# A nanobody against a Flavobacteriaceae STAS/SEC14 domain-containing protein

The starting design is a 122-residue nanobody that lies across a helix of its target, a STAS/SEC14 domain-containing protein from a Flavobacteriaceae bacterium.

Target: MKLLEAQVATYELEYGLVKVSAKTMHVFFNADAIMDLETVYQLIGISEVHFRDQTFGVLLDYQNQFTIDPHALNFLAQVEHFKGLALLTHQQKAILNFGIVKLFFEKPIEVFYSLENAELWLSNKIAA

Starting nanobody: EVQLQASGGGFVQPGGSLRLSCAASGATSSLFLVGWFRQAPGKEREFVSAIFLNPRYGHYYADSVKGRFTISRDNSKNTVYLQMNSLRAEDTATYYCAWYVRPGGPKFDRYWGQGTQVTVSS

Predicted structure:
Amino acid sequence: MKLLEAQVATYELEYGLVKVSAKTMHVFFNADAIMDLETVYQLIGISEVHFRDQTFGVLLDYQNQFTIDPHALNFLAQVEHFKGLALLTHQQKAILNFGIVKLFFEKPIEVFYSLENAELWLSNKIAA
Amino acid sequence: EVQLQASGGGFVQPGGSLRLSCAASGATSSLFLVGWFRQAPGKEREFVSAIFLNPRYGHYYADSVKGRFTISRDNSKNTVYLQMNSLRAEDTATYYCAWYVRPGGPKFDRYWGQGTQVTVSS
């Protein structure tokens, strides 16, 4: 079992917060935020600063309701060194909506109820 | 092509201040964000600070420098500054700026400036 990674940087953005660790971007969205193409470009930019040419994962922490634009999500999947997306939530509606997103997403994607399990899963995908 | 000129390093006593500059020239229309990094002898290069050139998107710091360093930009000069206050011996390093250019796809082009030495010692 891997230990939790130390935080490297915190980005406070209009749409939420991104906490960067050694191999993971942990993303918190404000209520009613939209993960659109501009949002994804900012996330990719952060990944280029911290993970250029290194594998990394993204963890979406679904504490607030937010909207995912399918085109933006597909664009994120095109990032070569991005290895997987974990959704951390206890909310049933989020789980159902994520199931629909999962049908179209072309990289590893999964739902978790605990941070530890989400981070372990991402670690395995990053190593693959 | 983007060309970068980093400057402002020097020798300073603990508690002192320095201001680093990173000026870009050339094809700058797609500049997206700038990062400052540092590398001490025998250590890996580490993140210091970043700023998005769009004023709406803000700026960011490594936890180790937060509260002491300030990043800022002058878009009219295509220049990014790193104001370093309350300097400590552990801030001694070669400092590098990197400019990230968004070419329309998911991979950014990155351009490094030459390093500038910062030495903090009694």
């Amino acid at each position: 079992m891997k230990l939790l990674e130390a935080q490297v940087a915190t980005y406070e953005l209009e749409y939420g917060l991104v906490k960067v660790s050694a191999k993971t971007m942990h993303v918190f969205f404000n209520a009613d935020a939209i993960m659109d193409l501009e949002t994804v470009y900012q996330l990719i930019g952060i990944s280029e600063v911290h993970f250029r040419d290194q594998t990394f994962g993204v963890l979406l922490d679904y504490q607030n309701q937010f909207t995912i634009d399918p085109h933006a999500l597909n664009f994120l999947a095109q990032v070569e060194h991005f290895k997987g997306l974990a959704l951390l939530t206890h909310q049933q509606k989020a789980i159902l909506n994520f199931g629909i997103v999962k049908l179209f997403f072309e990289k590893p994607i999964e739902v978790f109820y605990s941070l530890e399990n989400a981070e372990l899963w991402l670690s395995n995908k990053i190593a693959a | 092509e983007v060309q970068l000129q980093a400057s402002g390093g020097g020798f300073v006593q603990p508690g002192g201040s320095l201001r680093l500059s990173c000026a870009a020239s050339g094809a700058t229309s797609s500049l997206f964000l700038v990062g400052w990094f540092r590398q001490a002898p025998g250590k890996e290069r580490e993140f210091v600070s970043a700023i998005f050139l769009n004023p709406r998107y803000g700026h960011y710091y490594a936890d180790s420098v937060k509260g002491r360093f300030t990043i800022s930009r002058d878009n009219s000069k295509n220049t990014v500054y790193l104001q370093m206050n309350s300097l400590r011996a552990e801030d001694t390093a070669t400092y590098y700026c990197a400019w990230y250019v968004r070419p329309g796809g998911p991979k950014f082009d990155r351009y490094w400036g030459q390093g500038t030495q910062v030495t903090v010692s009694s």

Numbering runs sequentially along each chain, not by an antibody scheme. All structures and outcomes here are computational predictions, untested by experiment.

The target helix runs from E38 to H50. The nanobody meets it with F32 and L33 of CDR1, F52 and Y57 of CDR2, and Y100, R102 and F108 of CDR3. To one side, framework residues F47 and Y60 reach the target strand spanning A9 to L13. Elsewhere, CDR3's P106 rests against the target's F75, Q78 and V79.

## L to A at position 31

This mutation is predicted to strengthen binding, and it is carried forward. Neither side chain at this CDR1 position makes a lasting contact with the target, so the contacts do not explain the gain.

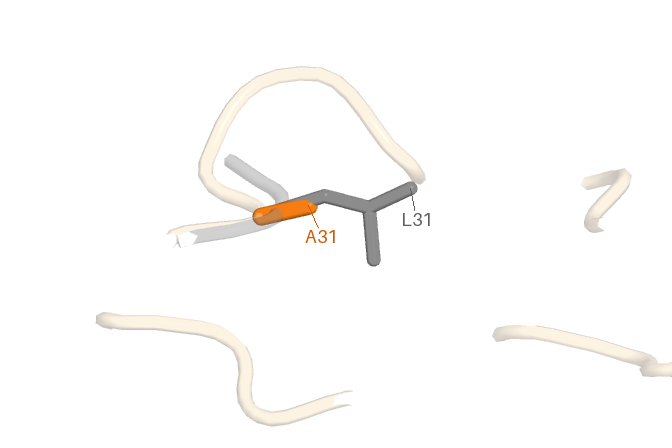
L to A at position 31, with the old side chain gray and the new one orange; target residues, blue in the close-ups, are too distant to appear here. Dashes in these pictures mark polar contacts in a single prediction; the text goes by what most predictions agree on, which may be fewer bonds.

## R to L at position 102, G to P at position 105, K to R at position 107

This CDR3 variant is expected to be a weaker binder than the best design so far, and is dropped. L102 still touches the target's Y41 but cannot keep arginine's salt bridge to E38. P105 lies closer against the target's Y41 and F75 than glycine did, yet the nanobody's P106 loses F75 and its F108 loses Y41. R107 finds no partner, whereas lysine paired with the target's D53. The proline may be reshaping the loop, though no mutation is isolated.

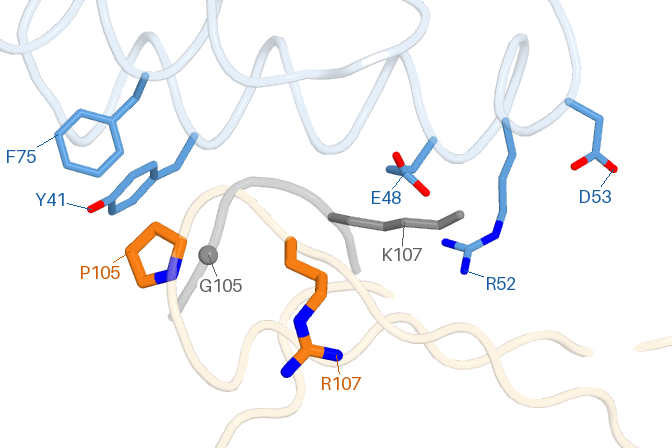
G to P at position 105 and K to R at position 107, with target residues Y41, E48, R52, D53 and F75.

## Y to Q at position 57, F to Q at position 108

Predicted binding is far weaker, so the pair is discarded. Y57 had hydrogen-bonded to the target's E38 and leaned on Q42, while F108 covered Y41, I44, G45 and E48. The variant cannot be placed reliably on the target. Glutamine offers no broad, flat face, and losing either ring or both may be responsible.

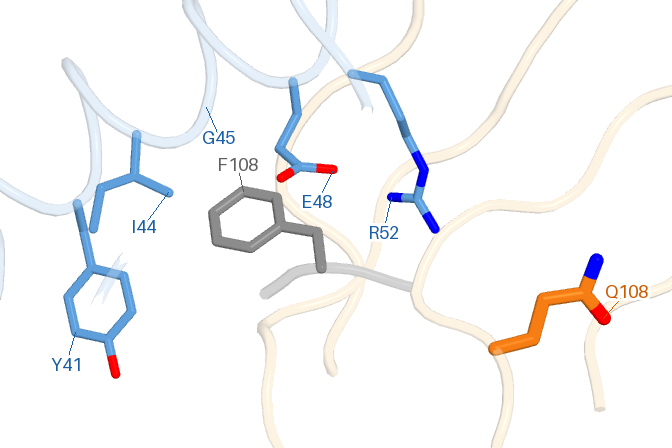
F to Q at position 108, overlaid on the earlier design's pose, with target residues Y41, I44, G45, E48 and R52.

## V to F at position 101, P to G at position 103, K to R at position 107

Together these are predicted to strengthen binding, and the variant becomes the best design so far. Positions 101 and 103 stay off the target. At 107, lysine's salt bridge to the target's D53 gives way to an arginine that pairs with E48, touches H81 and hydrogen-bonds to the backbone of R52, despite their like charges. The nanobody's F108 also gains a backbone hydrogen bond to E48.

Arginine's broad guanidinium group suits such multiple interactions. But R107 made none in the earlier CDR3 variant, so its usefulness probably depends on the surrounding loop, perhaps on the flexibility of G103.

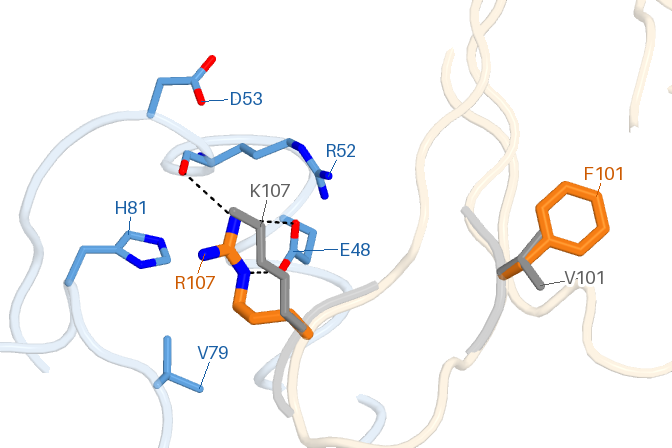
K to R at position 107 and V to F at position 101, with target residues E48, R52, D53, V79 and H81.

## S to F at position 29, R to P at position 102, R to K at position 107

The prediction is for weaker binding, and these mutations are not kept. Position 29 is away from the target either way, and P102 only grazes the Y41 that arginine lay against. K107 returns to the target's D53, giving up E48, H81 and the R52 backbone, while the nanobody's R110 loses its own salt bridge to D53. The reversion at 107 is a plausible cause, although it does not come alone.

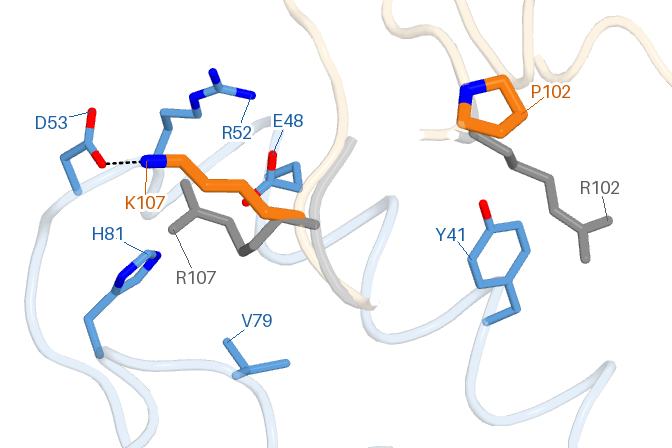
R to K at position 107 and R to P at position 102, with target residues Y41, E48, R52, D53, V79 and H81.

## L to I at position 33, R to F at position 102, R to D at position 107

This variant is expected to be a much weaker binder and is set aside. No dependable bound arrangement emerges. Aspartate would put a negative charge where R107 paired with the target's E48, which suggests repulsion. Branched I33 might also fit less well than leucine over the target's G45 and V49, and the effect of F102 beside Y41 is unknown.

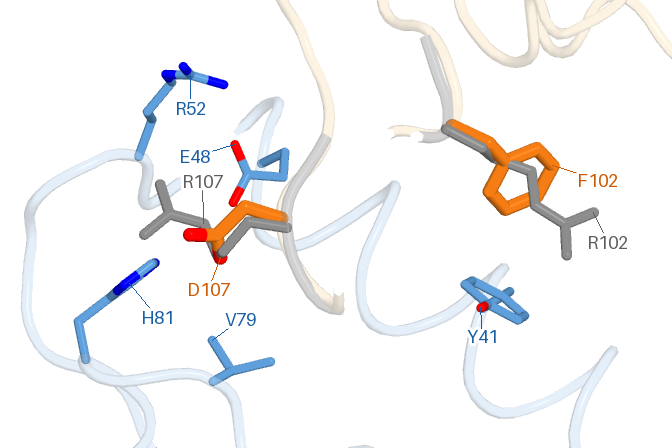
R to D at position 107 and R to F at position 102, with target residues Y41, E48, R52, V79 and H81.

## F to Y at position 32, R to P at position 102

The pair is predicted to strengthen binding, and both mutations join the best design so far. Y32 keeps phenylalanine's contacts with the target's Y41 and Q42 and, now carrying a hydroxyl, adds a hydrogen bond to the Q42 backbone. P102 again just brushes Y41. The new bond is the visible gain, but proline could also help by stiffening CDR3.

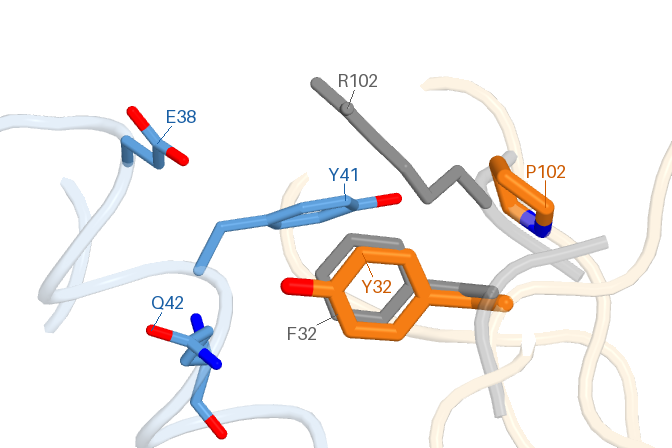
F to Y at position 32 and R to P at position 102, with target residues E38, Y41 and Q42.

## A to S at position 50, Y to I at position 100, F to W at position 108

A large loss of binding is predicted, and the variant is dropped. Its position on the target is too uncertain to read contacts from. A50 had only skimmed the target's Y11, whereas Y100 lay over E48 and V49, and F108 against the helix around G45. Isoleucine may cover too little, or tryptophan may be too bulky; these effects cannot be separated.

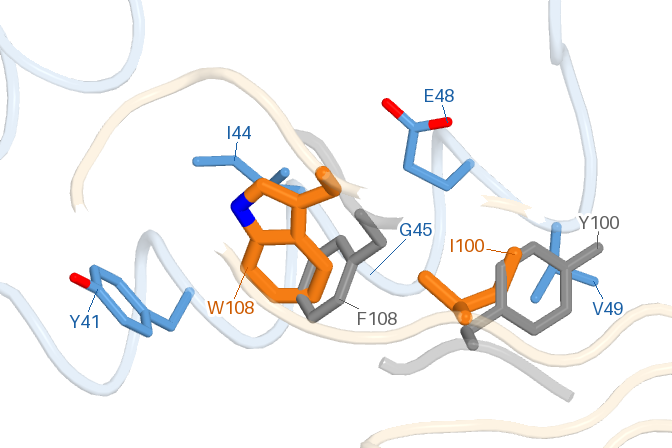
F to W at position 108 and Y to I at position 100, with target residues Y41, I44, G45, E48 and V49.

## R to N at position 56, P to E at position 102, P to I at position 106

These mutations are predicted to weaken binding and are left behind. In the best design so far, CDR2's R56 forms a salt bridge with the target's E38, which short, neutral asparagine does not reach. E102 rests on the target's Y41, and I106 keeps proline's partners F75, Q78 and V79. The nanobody's L33 loses V49, and its R107 loses a contact with V79. The missing charge pair may matter, as may a looser loop without these prolines.

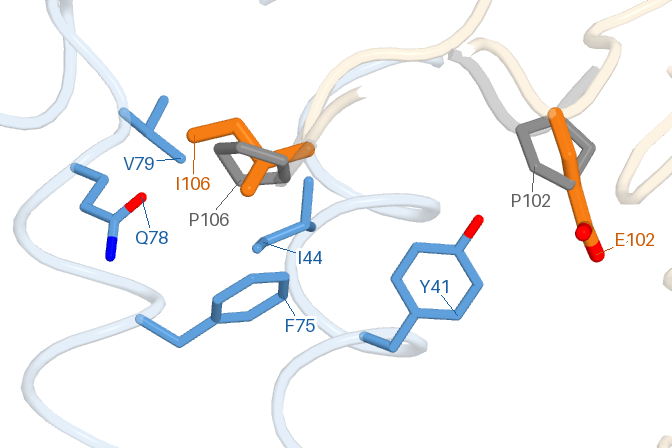
P to I at position 106 and P to E at position 102, with target residues Y41, I44, F75, Q78 and V79.

## F to N at position 52, Y to R at position 57, P to I at position 106

Here the expected result is a far weaker binder, and nothing is retained. I106 again keeps its partners, but N52 hardly reaches the target's Q42, and R57 loses both Q42 and E38, despite a charge that could complement the glutamate. The nanobody's Y32 and Y60 lose their hydrogen bonds to the target backbone, and L33 leaves G45. This spread suggests that the CDR2 rings help seat the whole nanobody.

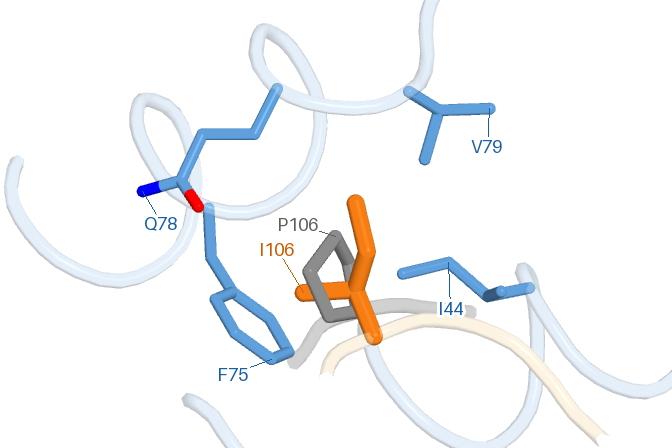
P to I at position 106, with target residues I44, F75, Q78 and V79.

## Y to T at position 57, Y to I at position 100

This pair is predicted to weaken binding greatly and is not adopted. No trustworthy complex results. Short, branched side chains probably cannot replace tyrosine's reach to the target's E38 and Q42 from 57, or its coverage of E48 and V49 from 100. Neither position is tested alone.

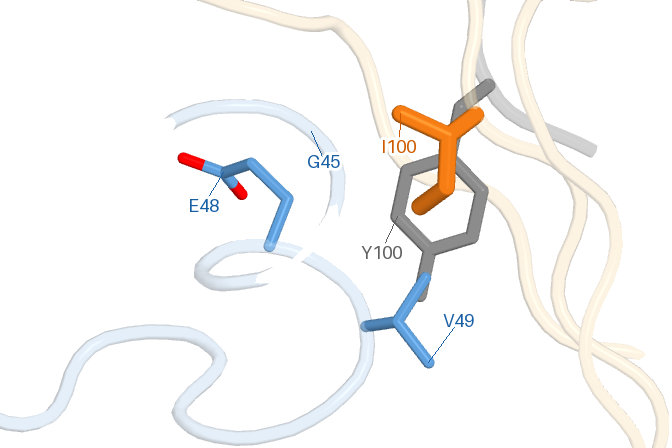
Y to I at position 100, with target residues G45, E48 and V49.

## Y to K at position 32

The lysine variant is expected to be a weaker binder, so Y32 stays. K32 still touches the target's Y41 but loses Q42, including the backbone hydrogen bond. A ring appears to span these neighbors better than a flexible, charged chain.

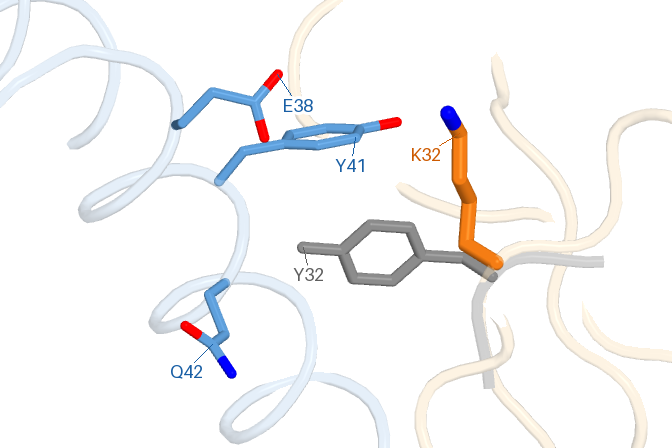
Y to K at position 32, with target residues E38, Y41 and Q42.

## P to F at position 106

Predicted binding weakens, and proline is retained. F106 touches the target's F75 and Q78 but not V79. Next door, the nanobody's R107 loses its salt bridge and packing with E48, and Y32 loses its hydrogen bond. The larger ring seems to disturb the loop's fit.

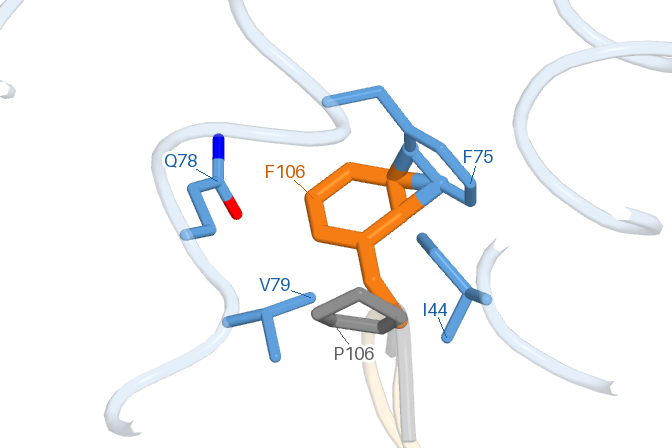
P to F at position 106, with target residues I44, F75, Q78 and V79.

## F to G at position 52

This mutation is predicted to weaken binding and is dropped. Glycine leaves nothing to rest on the target's Q42. The nanobody's R56 gains packing against E38, but Y57 and Y32 lose their hydrogen bonds to E38 and Q42, respectively. F52 thus appears to support its neighbors as well.

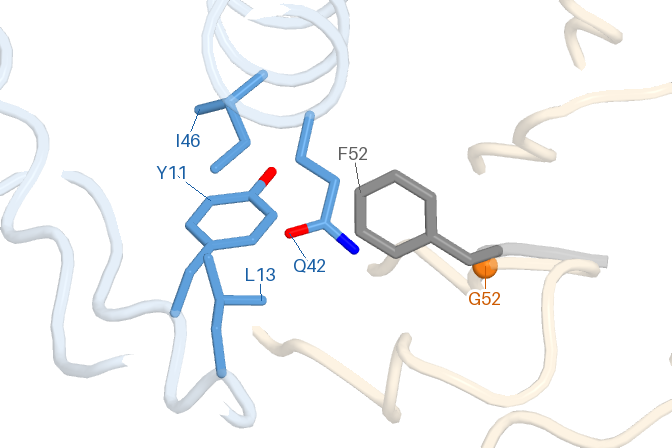
F to G at position 52, with target residues Y11, L13, Q42 and I46.

## F to Y at position 108

A weaker binder is expected, so F108 remains. Tyrosine preserves the ring's contacts and adds a hydrogen bond to the backbone of the target's Y41, but the nanobody's Y32 loses its hold on Q42. Accommodating the hydroxyl may shift the interface, costing more than the new bond returns.

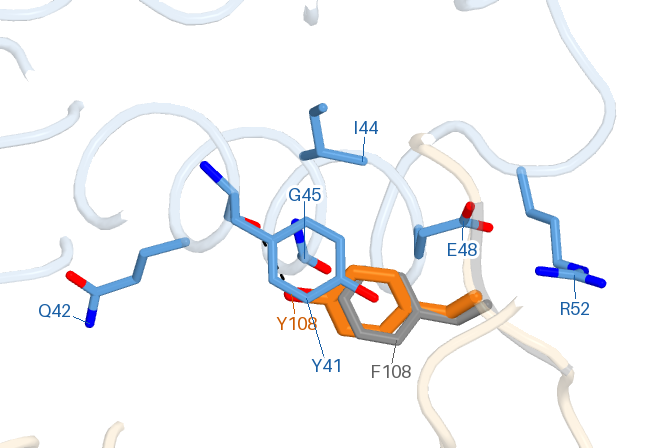
F to Y at position 108, with target residues Y41, Q42, I44, G45, E48 and R52.

## What this target wants from a binder

The best design overall carries A31, Y32, F101, P102, G103 and R107. It is predicted to bind far more strongly than the start, with a confidently modelled interface.

Final nanobody: EVQLQASGGGFVQPGGSLRLSCAASGATSSAYLVGWFRQAPGKEREFVSAIFLNPRYGHYYADSVKGRFTISRDNSKNTVYLQMNSLRAEDTATYYCAWYFPGGGPRFDRYWGQGTQVTVSS

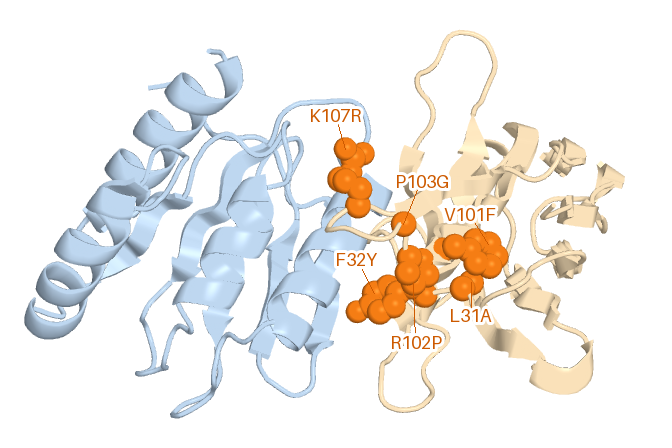
The final complex, with the target pale blue, the nanobody pale orange and the side chains that differ from the start as orange spheres.

The predictions favor aromatic coverage of the target helix: Y32 and F52 against Q42, Y57 reaching E38, Y100 over E48 and V49, and F108 over G45 and its neighbors. Single mutations support the choices at 32, 52 and 108; evidence for 57 and 100 comes only from combinations. Hydrophobic L33 and the unvaried framework residues F37, F47 and Y60 extend the footprint across the target's V49 and onto its strand.

Around this core, the predictions favor compact proline at 106 against the target's F75, Q78 and V79, and arginines at 56 and 107 facing E38 and E48. They disfavor stripping away the aromatic rings, enlarging 106 or 108, and probably placing an acid at 107. An added hydrogen bond looks worthwhile only when the surrounding contacts survive it.